User: What is the target?

Expert: Elongin-B, a ubiquitin-like protein that partners with Elongin-C. The site spans a sheet face, nearby loops and part of the tail.

User: Here is the target: MDVFLMIRRHKTTIFTDAKESSTVYELKRIVEGILKRPPEEQRLYKDDQLLDDSKTLGDCGFTSQTARPQAPATVGLAFRAGDDSFEALRIDPFSSPPELPDVMKPQDSSSSANEQAVQ

And the starting nanobody: QVQLQESGGGLVQPGGSLRLSCAASGFTFSDNIMYWVRQAPEKGLEWVSTIMPSNGRTYYKDSVKGRFTVSRDNAKNTLYLQMNSLKPEDAAQYYCATLYPDGEGEKYRGQGTQVTVSS

In silico complex, binder last:
């Protein structure tokens, strides 16, 4: 299954798709191809949780139902700042949520569909 | 500064075809995810199609798969939607859209182009 991601650091946003079965390390390789920083200089986050290189994106909570083409999920990115240190995770806020129209989200005719998806 | 202008809409009979275009400017088109969305009267916006910037992979709402084809020409900063086998339920105002171009905090869509399907 495909997952759709925004990889974000400061003002940088990278849009990419990946397999739910892909590892965090493989996602770092995609980032390397674009931003030219090797995986050992990267940390990837879901919210404030650091992601383990060996886990799949699905195991980290990125699923085809929560990371959709019209509503990509955010992956936080921080780079190594020194020999043994990484910068703090910082993502500049968007003025509105990263989703297209509500009708594209998996919600039914009741208001509870989005509430269920949020949980 | 970001501008998206759709064109190519019109009146077509069921089973007919149209090709929509979206001229983009004010951002790095080749780096950004692009969408087609549509809105029928008294309905919310509906996601139709996505094209990824990095690998050019395309994704479609189930009801249009096999009938619609999204494409992009990065040299012309233009997004296209080829719509074949049009049905009355495809009648809508069609918009091209993008998320957060160049790290901007906004979602953008154009003014739209009308597609009418009537027998």

How do they meet?

Expert: All structures and outcomes here are computed, not measured. Numbering is sequential along each chain. The binder's CDR2 covers target Phe4, Phe15 and Asp17, while CDR3 follows the target's tail from Phe94 to Leu100.

User: What happens with leucine in place of the binder's Ile33, lysine in place of Arg57, aspartate in place of Tyr100 and glycine in place of Pro101?

Expert: Predicted affinity decreases. Originally, Ile33 meets target Phe15, Arg57 pairs with target Asp2 and Asp17, and Tyr100 lies against target Met6, Phe94 and Pro98. The variant has no reliable pose, and no single substitution can be blamed.

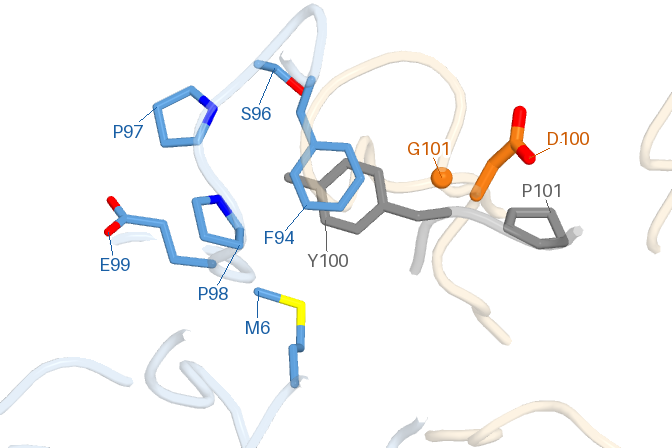
Binder Asp100 and Gly101 overlaid on the earlier pose near target Phe94 and Pro98, with old side chains gray, new ones orange and target residues blue. These views use one predicted model apiece and draw its polar contacts as dashes; a bond that most other predictions lack is treated as absent in the text.

User: And tryptophan in place of Asn32, asparagine in place of Ile33, methionine in place of Leu99 and lysine in place of Gly103?

Expert: This trial ranks far worse. Ile33 and Leu99 both cover target Phe15, so disturbing that hydrophobic patch may contribute, though the new arrangement is uncertain.

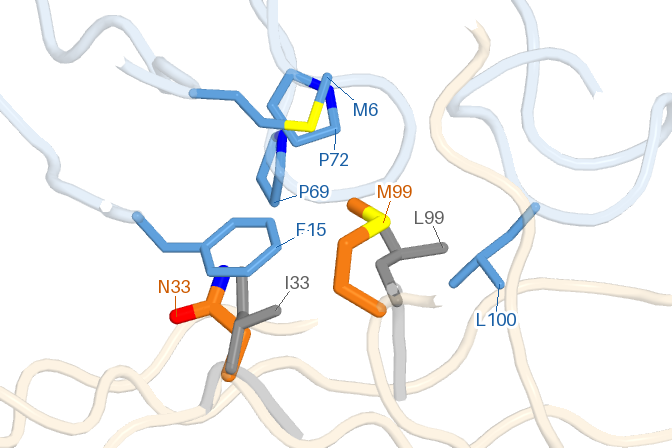
Binder Met99 and Asn33 overlaid near target Phe15 and Pro72.

User: Phenylalanine in place of Gly105?

Expert: It is predicted to weaken binding. The glycine backbone hydrogen-bonds to target Ser95. A bulky ring may hinder that approach, but no dependable pose confirms it.

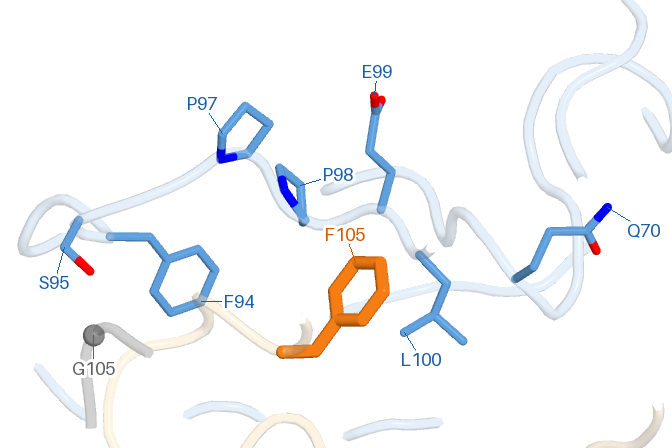
Binder Phe105 overlaid near target Ser95.

User: What about tryptophan in place of Arg57?

Expert: That is predicted to bind worse. Its placement is unclear, but a neutral ring cannot reproduce arginine's salt bridges to target Asp2 and Asp17.

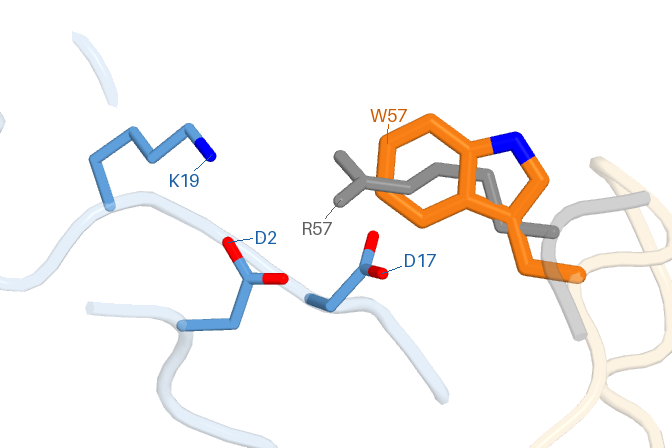
Tryptophan in place of Arg57, with target Asp2 and Asp17.

User: Phenylalanine in place of Ile33, leucine in place of Met52, aspartate in place of Tyr100 and serine in place of Lys107?

Expert: The combination ranks worse. Ile33 and Met52 originally touch target Phe15, while Tyr100 and Lys107 hydrogen-bond to the tail. With the new contacts unresolved, either region could be responsible.

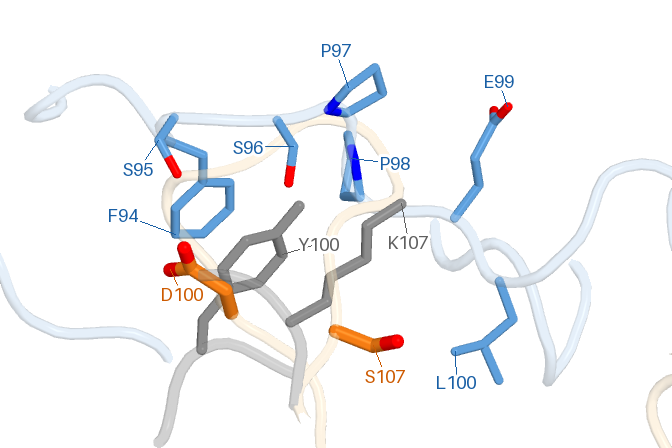
Binder Asp100 and Ser107 overlaid near target Phe94 through Leu100.

User: Methionine in place of Tyr100?

Expert: Predicted affinity decreases. Tyrosine provides an aromatic surface and hydrogen bonds to the backbone of target Ser96 and Pro97. Flexible methionine may replace it poorly, though its position is uncertain.

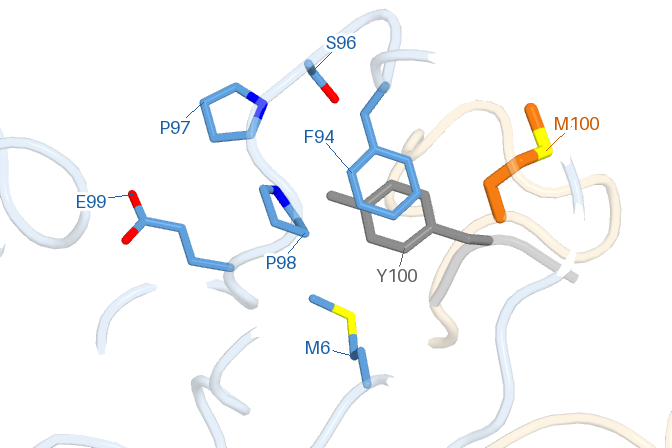
Methionine in place of Tyr100, with target Phe94, Ser96 and Pro97.

User: Serine in place of Lys107, by itself?

Expert: It is predicted to be damaging. Lysine hydrogen-bonds to the backbone of target Pro97 and Glu99. Serine cannot be placed reliably, but may be too short to reach.

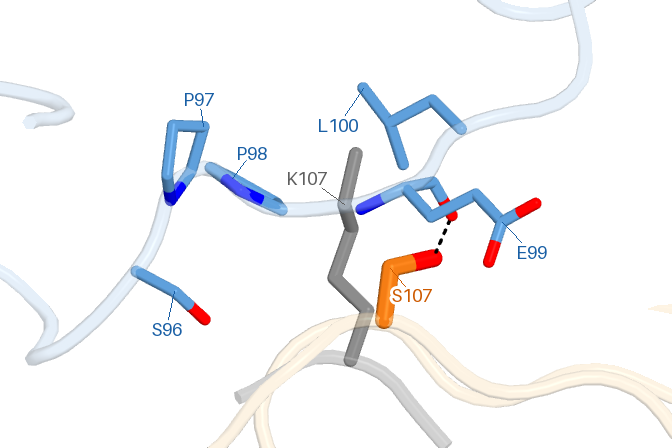
Serine in place of Lys107, with target Pro97 and Glu99.

User: Leucine in place of Arg57?

Expert: This ranks far worse, with no trustworthy pose. Like tryptophan, leucine removes the charge facing target Asp2 and Asp17, suggesting that this pairing matters.

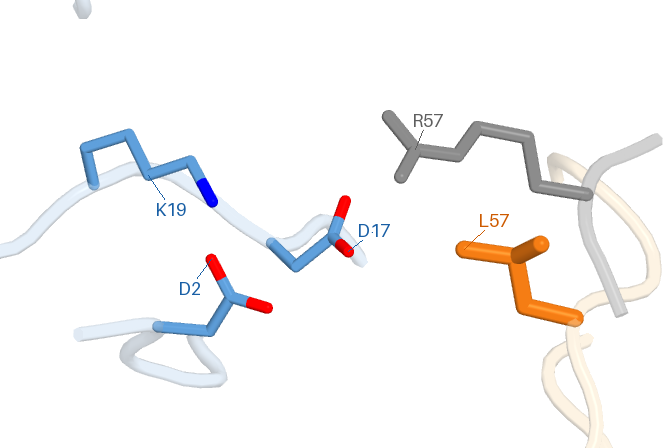
Leucine in place of Arg57, with target Asp2 and Asp17.

User: How about leucine in place of Ile33, tyrosine in place of Ser54, serine in place of Ala97 and phenylalanine in place of Tyr100?

Expert: Predicted affinity increases, and all four carry into the current lead. Tyr54 reaches target Ile34, whereas serine only grazed target Phe15. Leu33 stays on Phe15, Ser97 makes no lasting contact, and Phe100 keeps only target Phe94. The binder shifts, and its Tyr35 loses target Pro69 and Leu100. The added Tyr54 packing may help, but no substitution is isolated.

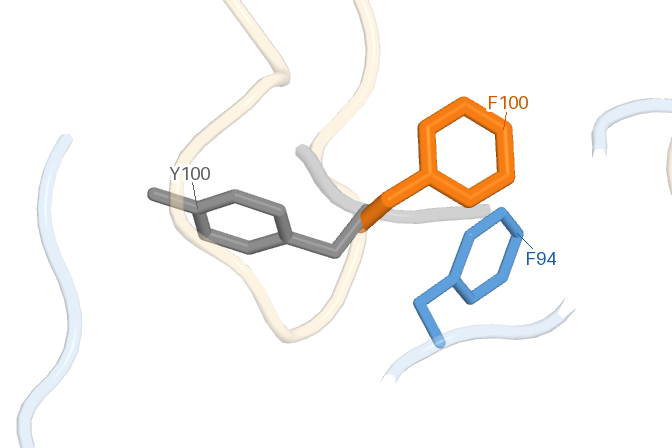
Phenylalanine in place of Tyr100 beside target Phe94, with the old binder overlaid on the new pose.

User: Leucine in place of Asp102?

Expert: It is predicted to be tolerated, ranking about the same, so the current lead stays. The pose shifts, keeping the packing against target Phe94 but losing a hydrogen bond to its backbone and a salt bridge to target Arg8. Those polar contacts may offer little net benefit here.

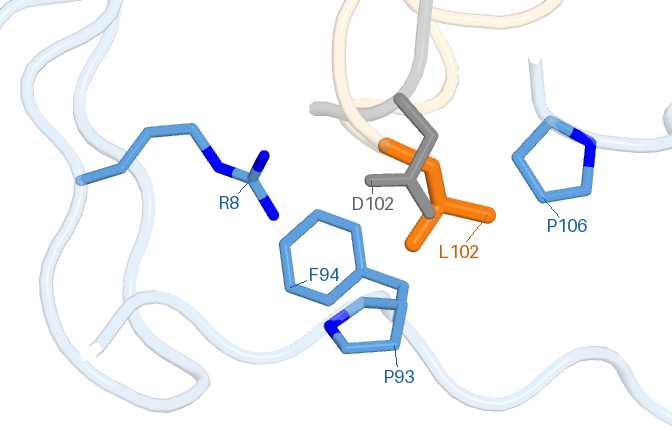
Leucine in place of Asp102, with target Arg8 and Phe94.

User: Leucine in place of Thr50?

Expert: This is predicted to bind far better and becomes the current lead. Both residues touch target Pro69, but larger, nonpolar leucine probably suits its ring better. The binder also resettles, adding packing from its Val2, Tyr35 and Arg57 to target Pro97, Gln70 and Asp17, respectively.

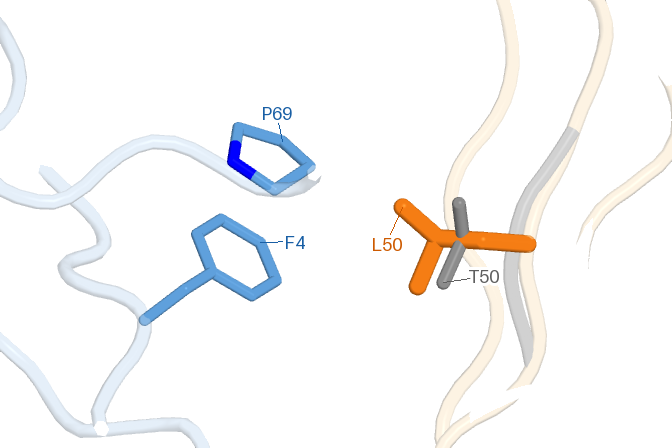
Leucine in place of Thr50, with target Phe4 and Pro69.

User: Isoleucine in place of Leu33?

Expert: Restoring the starting residue is predicted to be advantageous, and the current lead adopts it. Both isomers rest against target Phe15, so the contacts alone do not explain the difference.

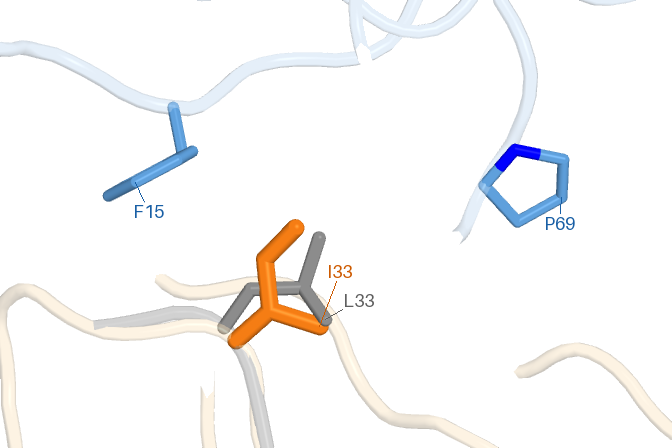
Isoleucine in place of Leu33, with target Phe15 and Pro69.

User: Leucine in place of Ile33, arginine in place of Tyr54, aspartate in place of Phe100 and leucine in place of Pro101?

Expert: Predicted affinity decreases sharply. Leu33 keeps target Phe15, and Arg54 hydrogen-bonds to that residue's backbone while retaining target Ile34. However, Asp100 only brushes target Phe94, where phenylalanine covered both Phe94 and Pro97. Leu101 trades target Arg8 and Phe94 for Phe15, and binder Val2 leaves the tail as the pose moves. Lost tail contact is a plausible shared cause.

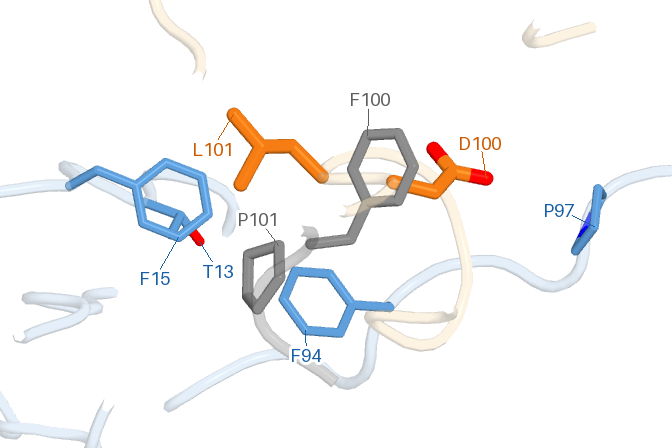
Binder Leu101 and Asp100, with target Thr13, Phe15, Phe94 and Pro97.

User: Tyrosine in place of Asp102?

Expert: It ranks worse. Tyrosine keeps target Phe94 and Ser96 and adds Pro97, but loses the hydrogen bond to Ser96's backbone. In the shifted pose, binder Val2 and Phe100 both lose target Pro97, so the ring may displace more than it contributes.

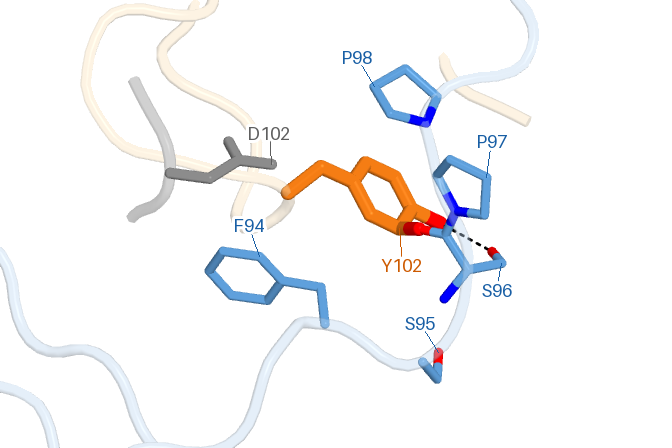
Tyrosine in place of Asp102, with target Phe94, Ser96 and Pro97.

User: Alanine in place of Lys107?

Expert: It is predicted to weaken binding. Lysine now only skims target Glu99, and alanine scarcely reaches target Leu100 and Pro101. The effect may be indirect: the binder moves, its Val2 leaves the tail, and its Trp47 loses target Gln70.

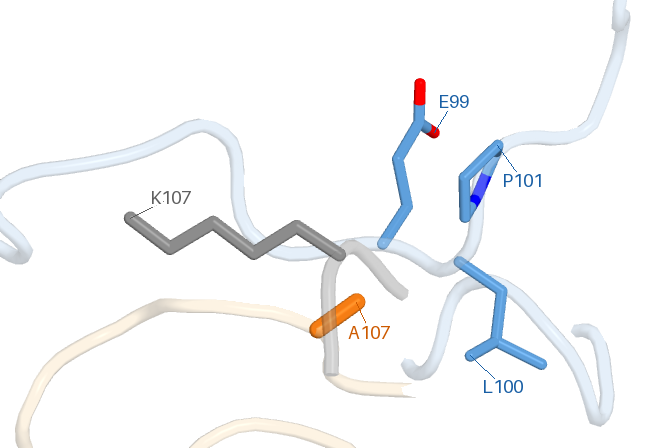
Alanine in place of Lys107, with target Glu99, Leu100 and Pro101.

User: Leucine in place of the binder's Pro101, alone?

Expert: This trial ranks far worse. Proline nestles among target Arg8, Thr13 and Phe94, whereas leucine meets only Phe15. The pose changes, and binder Val2 and Phe100 lose target Pro97. Proline's rigid ring probably holds CDR3 in a shape that spans sheet and tail.

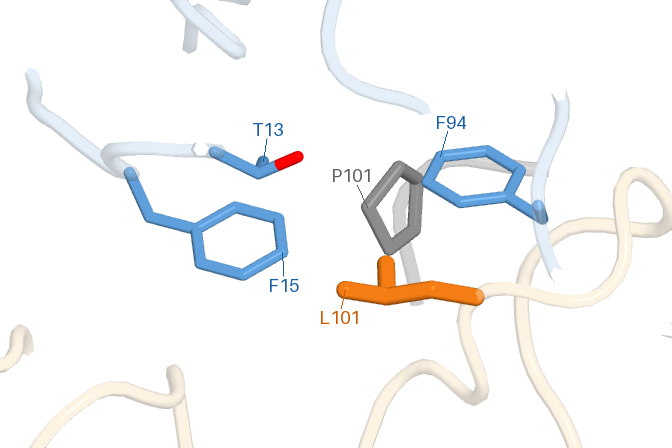
Leucine in place of Pro101, with target Thr13, Phe15 and Phe94.

User: Which design ranks best overall?

Expert: The one carrying Leu50, Tyr54, Ser97 and Phe100. It ranks far better than the start, with a confidently predicted interface: QVQLQESGGGLVQPGGSLRLSCAASGFTFSDNIMYWVRQAPEKGLEWVSLIMPYNGRTYYKDSVKGRFTVSRDNAKNTLYLQMNSLKPEDAAQYYCSTLFPDGEGEKYRGQGTQVTVSS

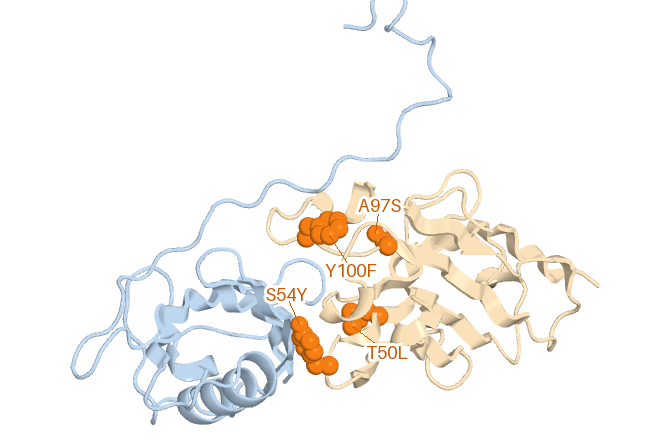
The final complex, with the target pale blue, the binder pale orange and side chains differing from the start as orange spheres.

User: What does this target want from a binder?

Expert: The predictions favor a hydrophobic center, with binder Ile33 and Leu99 on target Phe15, and binder Leu50 on target Pro69. Beside it, they favor positively charged Arg57 facing target Asp17, which also takes hydrogen bonds from binder Asn55 and Tyr59.

Toward the tail, they favor rigid Pro101 in the binder, an aromatic residue at position 100 against target Phe94, and keeping binder Gly105 and Lys107. Binder Tyr54, Ser97 and Phe100 arrive together, so their separate value is unknown.

The predictions argue against neutral hydrophobic residues at binder position 57, leucine at 101 and short side chains at 107. Position 102 tolerates leucine in an earlier lead, but tyrosine there appears to cost neighboring contacts with the tail.